Designing an antibody Fv against a YopX protein domain-containing protein from Bacteroidota

Target sequence: MKTQSVWMSYDLGIKGDYPGLYKWLDTNEAKECGNSVTYFKYKFSSDVMTELINDLQENIEFKNGDRVYAIFKHKNNDGKISTVGKFIIGNRKASPWEGYAPIDEDILDQ

Starting heavy chain (HC) and light chain (LC), each numbered sequentially: VH: QVKLVQSGAEVKKPGASVKVSCKASGYTSTHYFIAWVRQAPGQGLEWIGEIYPHNEKTNYAQKFQGRATMTADTSTSTVYMELSSLRSEDTAVYYCARIQVTGKNKDVWGQGTTVTVSS VL: DIQMTQSPSSLSASVGDRVTITCQASQDISNLLNWYQQKPGKAPKLLIYYANKLESGVPSRFSGSGSGTDYTFTISSLQPEDIATYYCQQLYSLPYTFGGGTKVEIK

Predicted structure:
Amino acid sequence: MKTQSVWMSYDLGIKGDYPGLYKWLDTNEAKECGNSVTYFKYKFSSDVMTELINDLQENIEFKNGDRVYAIFKHKNNDGKISTVGKFIIGNRKASPWEGYAPIDEDILDQ
Amino acid sequence: QVKLVQSGAEVKKPGASVKVSCKASGYTSTHYFIAWVRQAPGQGLEWIGEIYPHNEKTNYAQKFQGRATMTADTSTSTVYMELSSLRSEDTAVYYCARIQVTGKNKDVWGQGTTVTVSS
Amino acid sequence: DIQMTQSPSSLSASVGDRVTITCQASQDISNLLNWYQQKPGKAPKLLIYYANKLESGVPSRFSGSGSGTDYTFTISSLQPEDIATYYCQQLYSLPYTFGGGTKVEIK
């Protein structure tokens, strides 16, 4: 058995399976890391991503629009360790801060 | 196919303990709860508790807290439930089960283990 | 603990009849409820999960409905092989309690 540190954020709507999620987090000894963000050490046999996704889906009833994002270190085939971040449930949405930094309006003042 | 196979019937005297095993086969994942449920003769189903075999995290119904002890041996894919200080009211069929909580997997129940407590 | 009150405790019906069984939870369980069928000498078998979702391989004459505290299990047309005891179970909070069961018989 191998162990991997995982930071995980969740975005379940108002109808989300919070009882299932909270039981899963408690079972995996997750630590609260702020609003809807958790940290835990995840035990796995071969592939952390595949096992984590299957584990979550077997224990939490995800609804359409629910999202989970995970950050963990991954050892690739040549032995290098890199940080991986991805949505493991659901998809990335458009960034809500997009457009808050104005396009260079100084060009228009020319 | 996933199966849960339990140990055989037990006859015990009041005050003794019983330990029932539940062996899983056909699994590729170890991240699941195994629940224990009993059914006294002619009675309904009663949830005893559960174990997460991976880290042996347990949850017990209050009625069984202090009498039930669940353990796991992940090397043999086996979980155990021990019930101590047996009374005649503990006579029942004891089931282990992976109870379905999502649409991802099916429920799986062991065949049951009859425990008879008599003087 | 969440109490699950199941009614009726038994019923008799003819083949082809619509059968209705209810479970009432002592608090809102947010549709986290399973329905099981158990035949004598056998382990329970899941029919409905999440209050209204039919398990794969289960005949469509079985259905579940309800919300909050009140849940209903229905057999639209009773068949001879449906003779069994039926149980609900809440999965909202530990301990995951069962209803008292409903024994279904053919007249």

None of these binders was made or tested, so every structure and binding effect is a computed prediction.

What happens if HC lysine 57 goes to glutamate and LC tyrosine 50 to serine?

Prediction: Computed binding goes down sharply, and the starting design is kept. HC Lys57 only grazes target Asp26, while LC Tyr50 rests against target Glu61 and hydrogen-bonds to target Lys63. The mutant cannot be placed reliably on the target. Repulsion from Asp26 or loss of the tyrosine contacts could be responsible.

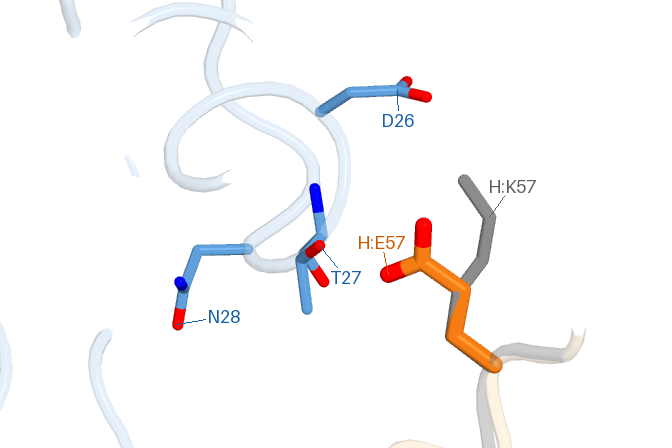
Overlay of HC lysine 57 (gray) to glutamate (orange), with target Asp26, Thr27 and Asn28 in blue. These views use one predicted model apiece and draw its polar contacts as dashes; the text counts only contacts that most of the models share.

How does a mutant with HC tyrosine 52 to serine and LC leucine 32 to asparagine fare?

Prediction: It underperforms the starting design in silico. HC Tyr52 lies against target Thr27 and hydrogen-bonds to target Asp55, and LC Leu32 meets target Pro19. No dependable pose emerges, but serine is probably too short to reach Asp55, and asparagine may suit the nonpolar proline ring less well.

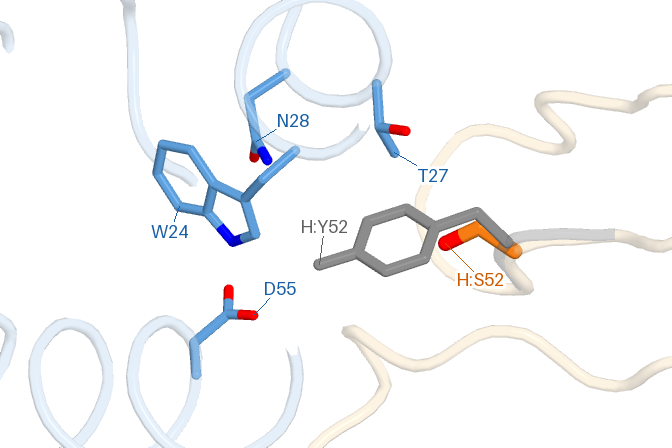
Overlay of HC tyrosine 52 to serine, with target Trp24, Thr27 and Asp55.

What about HC phenylalanine 33 to leucine with HC valine 101 to isoleucine?

Prediction: The pair is expected to help, and this mutant becomes the best design so far. HC Leu33 keeps the phenylalanine's contact with target Lys23 but gives up target Thr27. Where HC Val101 touches target Asn59, the larger Ile101 lies against target Pro19, Gly20 and Lys23, whose nonpolar parts plausibly suit it. Elsewhere, HC Arg98 gains a hydrogen bond to the backbone of target Glu58 and HC Thr102 reaches Pro19, while LC Lys53 loses its salt bridge to target Glu61. Neither substitution can be credited alone.

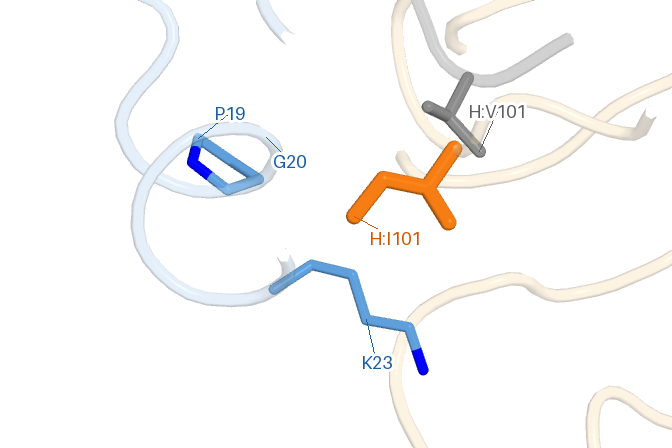
Overlay of HC valine 101 to isoleucine, with target Pro19, Gly20 and Lys23.

What follows from HC tyrosine 52 to isoleucine, HC asparagine 59 to serine and LC leucine 32 to isoleucine?

Prediction: The predicted effect is strongly negative, so the mutant is dropped. Its pose is uncertain, but isoleucine cannot supply the hydrogen bond from HC Tyr52 to target Asp55. The other substitutions may also disturb the light touch of HC Asn59 on target Lys23 and the fit of LC Leu32 against target Pro19.

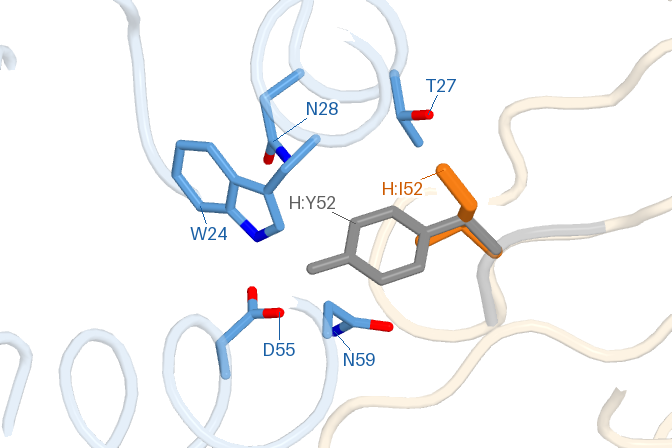
Overlay of HC tyrosine 52 to isoleucine, with target Thr27, Asp55 and Asn59.

How does binding respond to HC histidine 31 to phenylalanine, HC leucine 33 to tyrosine and LC leucine 94 to tyrosine?

Prediction: Computed binding goes up sharply, and all three substitutions are carried forward. HC Phe31 loses the histidine's hydrogen bond to target Tyr42, keeps its contacts with target Glu51, Asp55 and Asn59, and spreads along that helix to Asn54 and Glu58. HC Tyr33 reaches beyond target Lys23 to Thr27 and Asn59. LC Tyr94, like the leucine, only brushes Lys23. Broad rings covering more helical surface are a plausible explanation, though the contributions cannot be separated.

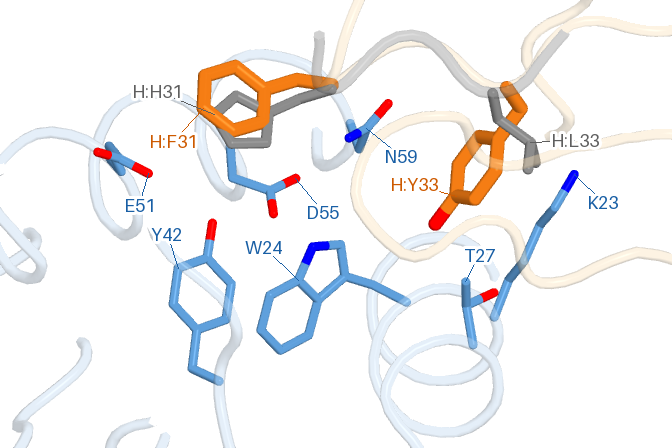
HC histidine 31 to phenylalanine and HC leucine 33 to tyrosine, with target Lys23, Thr27, Glu51 and Asp55.

What do HC tyrosine 52 to asparagine, HC asparagine 55 to leucine and HC asparagine 105 to histidine do together?

Prediction: They are expected to reduce affinity greatly and are discarded. The mutant has no trustworthy pose. It removes the HC Tyr52 ring from target Thr27, and leucine lacks the amide with which HC Asn55 can hydrogen-bond to that residue's backbone, so both may loosen the same spot. HC Asn105 has no stable contact to lose at this stage.

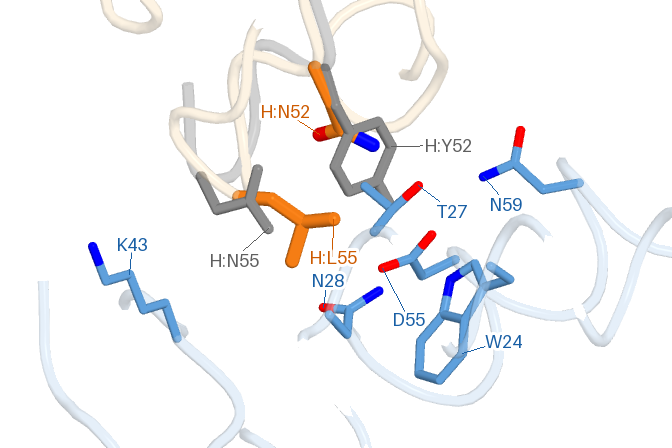
Overlay of HC asparagine 55 to leucine and HC tyrosine 52 to asparagine, with target Thr27, Asn28 and Asp55.

And HC tyrosine 52 to proline with HC arginine 98 to serine?

Prediction: This pair is expected to hurt badly and is left behind. HC Arg98 holds target Glu58 through packing, a salt bridge and a hydrogen bond to its backbone. Serine lacks that reach and charge, and proline cannot replace the bond from HC Tyr52 to target Asp55. Without a reliable pose, both explanations remain inferences.

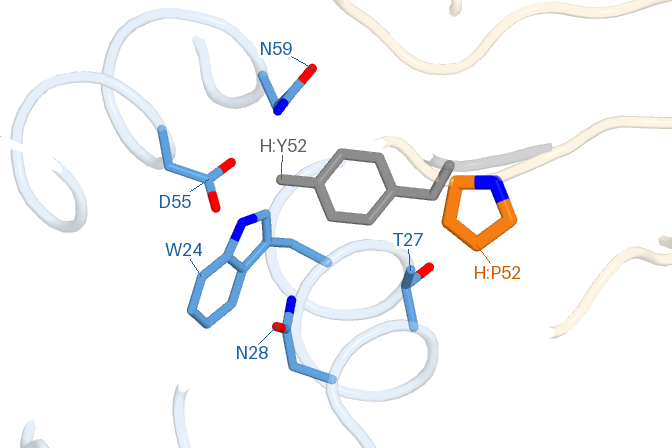
Overlay of HC tyrosine 52 to proline, with target Thr27, Asp55 and Asn59.

What does HC asparagine 55 to lysine do alone?

Prediction: Computed binding goes down steeply, so asparagine stays. HC Lys55 touches target Asn28 and forms a salt bridge with target Glu29, but the hydrogen bond to the backbone of target Thr27 disappears, as does one from HC His54 to target Tyr42. A short, well-placed amide seems to be worth more here than a new charge pair.

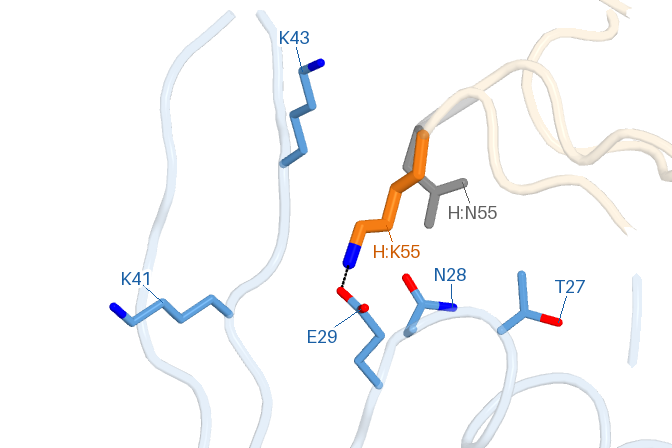
HC asparagine 55 to lysine, with target Thr27, Asn28 and Glu29.

What if the only substitution is HC tyrosine 52 to lysine?

Prediction: The mutant underperforms by a wide margin in silico, and tyrosine is retained. HC Lys52 forms a salt bridge with target Asp55 but no longer rests on target Thr27. The binder shifts, and despite new contacts from HC Tyr32 and His54, HC Tyr33 comes away from target Lys23, Thr27 and Asn59. This suggests that the ring at position 52 also helps keep its neighbors seated.

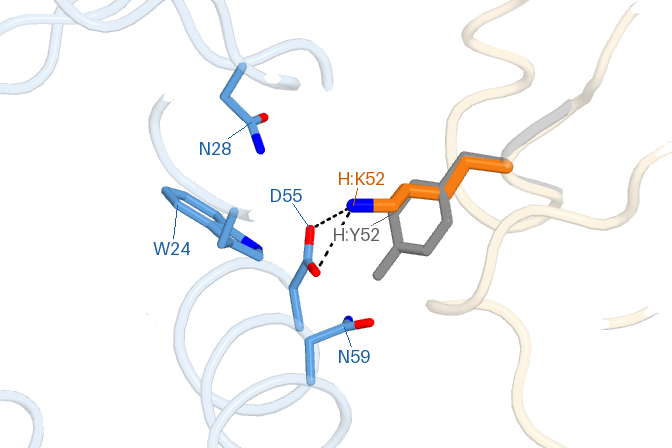
Overlay of HC tyrosine 52 to lysine, with target Trp24, Asp55 and Asn59.

Where do HC tyrosine 27 to serine, HC tyrosine 52 to isoleucine and LC tyrosine 50 to arginine lead?

Prediction: The predicted effect is heavily negative, and none is kept. In the best design so far, HC Tyr27 has no lasting target contact and LC Tyr50 only skims target Pro19. Losing the hold of HC Tyr52 on target Thr27 and Asp55 is therefore the likeliest cause, although the mutant's pose is unresolved.

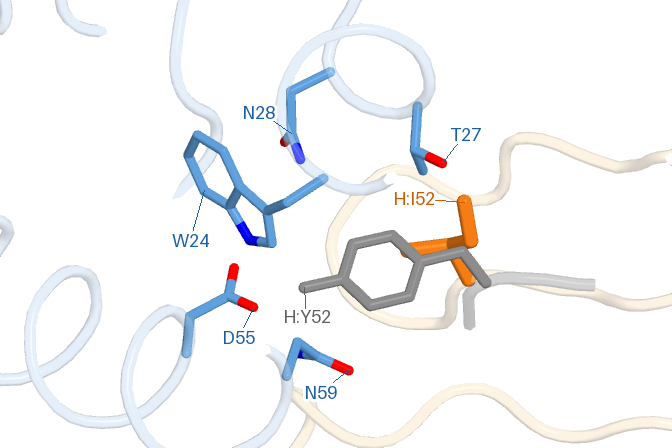
HC tyrosine 52 to isoleucine, with target Trp24, Thr27 and Asp55.

How about HC tyrosine 33 to leucine, HC arginine 98 to asparagine and LC leucine 32 to tryptophan?

Prediction: The combination is expected to reduce affinity severely and is set aside. No convincing pose is found. Leucine may cover less of target Lys23, Thr27 and Asn59 than HC Tyr33 does, asparagine cannot keep the salt bridge to target Glu58, and tryptophan may crowd target Pro19.

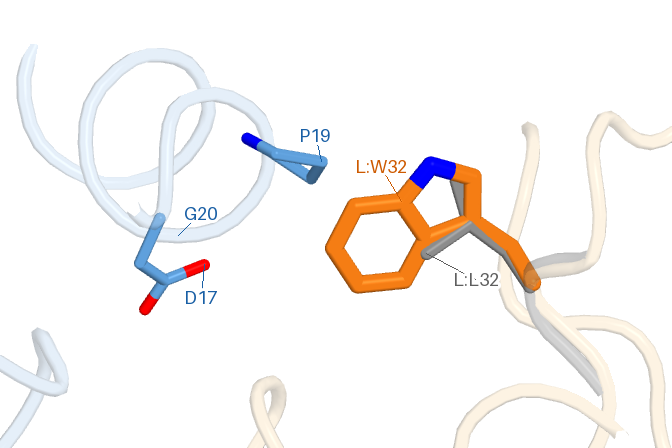
Overlay of LC leucine 32 to tryptophan, with target Asp17, Pro19 and Gly20.

What comes of HC glutamine 100 to threonine with LC asparagine 52 to aspartate?

Prediction: Computed binding is about unchanged, and the best design so far stands. HC Thr100 loses the glutamine's hydrogen bond to the backbone of target Glu58, and HC Arg98 loses its salt bridge to that residue. New hydrogen bonds, from HC Tyr52 to target Asn59 and from HC Lys104 to the backbone of target Gln57, may compensate. LC position 52 makes no consistent contact either way.

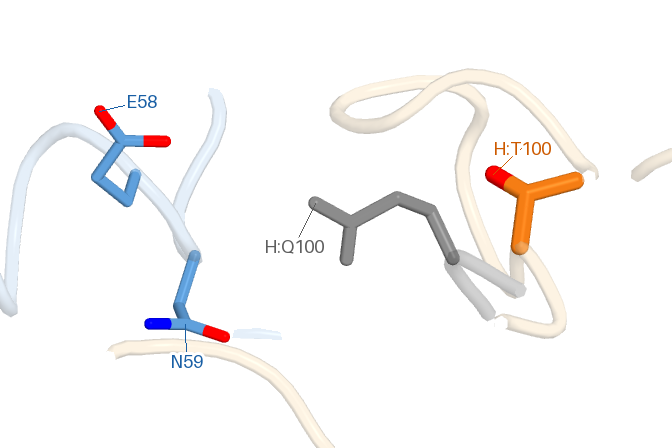
HC glutamine 100 to threonine, with target Glu58 and Asn59.

What is the effect of HC tyrosine 52 to aspartate with HC arginine 98 to histidine?

Prediction: Computed binding goes far down, and the mutant is rejected. Its placement is unclear, but aspartate would probably repel target Asp55, the hydrogen-bond partner of HC Tyr52. Histidine, shorter than arginine and mostly neutral, is also unlikely to engage target Glu58 in the same way.

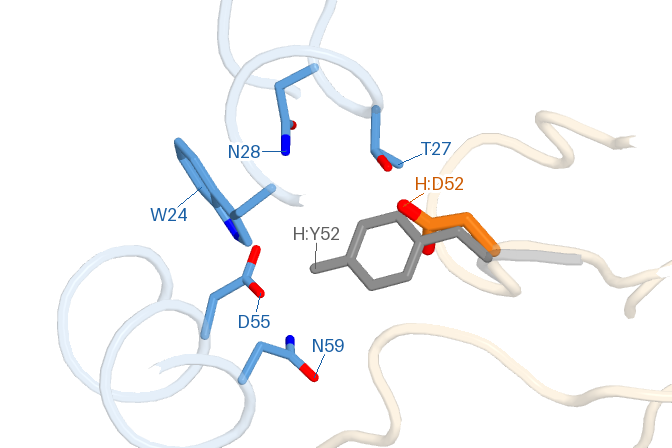
Overlay of HC tyrosine 52 to aspartate, with target Thr27, Asp55 and Asn59.

What happens with HC proline 53 to valine?

Prediction: It outperforms the best design so far in silico and takes its place. Neither residue steadily touches the target, so direct contacts do not explain the gain. Nearby, HC Tyr33 gains a hydrogen bond to target Thr27, HC Tyr52 gains one to target Asn59, and HC His54 meets target Met1. Meanwhile, HC Phe31 and Tyr33 let go of Asn59, and HC Tyr32 leaves target Glu58. Removing the rigid proline may let the loop settle more favorably.

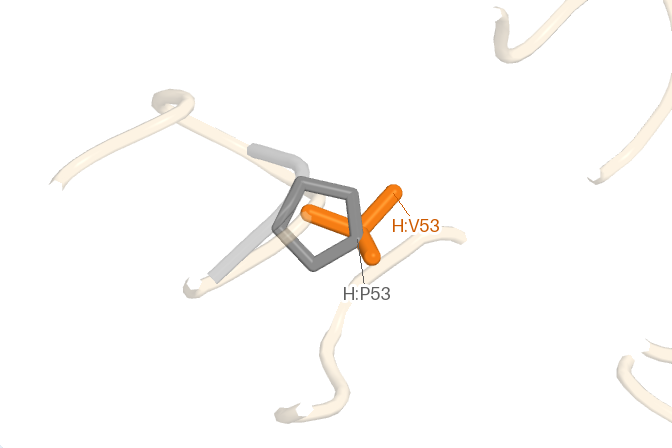
HC proline 53 to valine, with no target residue near enough to draw.

How do HC tyrosine 33 to histidine and LC tyrosine 50 to leucine fare?

Prediction: They are expected to hurt greatly and are not adopted. HC His33 still touches target Lys23 and hydrogen-bonds to target Thr27, but loses the tyrosine's packing against Thr27. LC Leu50 gives up a faint contact with target Pro19. The smaller ring may matter, but these modest changes do not fully explain so large a drop, and either substitution could contribute.

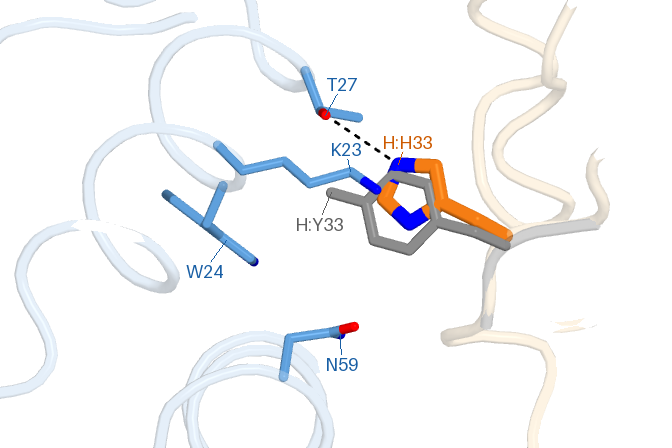
HC tyrosine 33 to histidine, with target Lys23, Trp24 and Thr27.

The overall best design carries HC Phe31, Tyr33, Val53 and Ile101 and LC Tyr94. It far outperforms the start in silico, and its interface is modelled with confidence.

Its sequences are: VH: QVKLVQSGAEVKKPGASVKVSCKASGYTSTFYYIAWVRQAPGQGLEWIGEIYVHNEKTNYAQKFQGRATMTADTSTSTVYMELSSLRSEDTAVYYCARIQITGKNKDVWGQGTTVTVSS VL: DIQMTQSPSSLSASVGDRVTITCQASQDISNLLNWYQQKPGKAPKLLIYYANKLESGVPSRFSGSGSGTDYTFTISSLQPEDIATYYCQQLYSYPYTFGGGTKVEIK

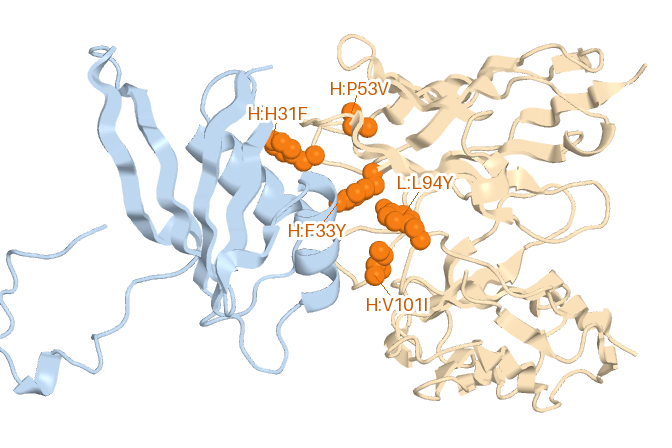
The whole complex, with the target pale blue, the binder pale orange and side chains that differ from the start as orange spheres.

The predictions favor a binder that lays HC aromatic rings against the target's helices. HC Phe31 covers target Glu51, Asn54, Asp55 and Glu58. HC Tyr33 and Tyr52 combine packing with hydrogen bonding, the first at target Lys23 and Thr27, the second at target Thr27, Asp55 and Asn59. Single substitutions support tyrosine over lysine at HC 52, valine over proline at HC 53, and asparagine over lysine at HC 55, where the amide meets the backbone of Thr27.

Around this core, aliphatic HC Ile101 and LC Leu32 rest on target Lys23 and Pro19 respectively. HC Glu50 pairs its charge with Lys23, and HC Lys57 with target Glu29. HC Thr102 hydrogen-bonds to target Asp17, and HC Lys104 and Asn105 to the target backbone at Gln57 and Glu58. These roles are modelled, but no mutant isolates them.

The predictions argue against trading a fitted ring or a backbone hydrogen bond for a salt bridge, and above all against replacing HC Tyr52, since every mutant lacking it has lower computed binding.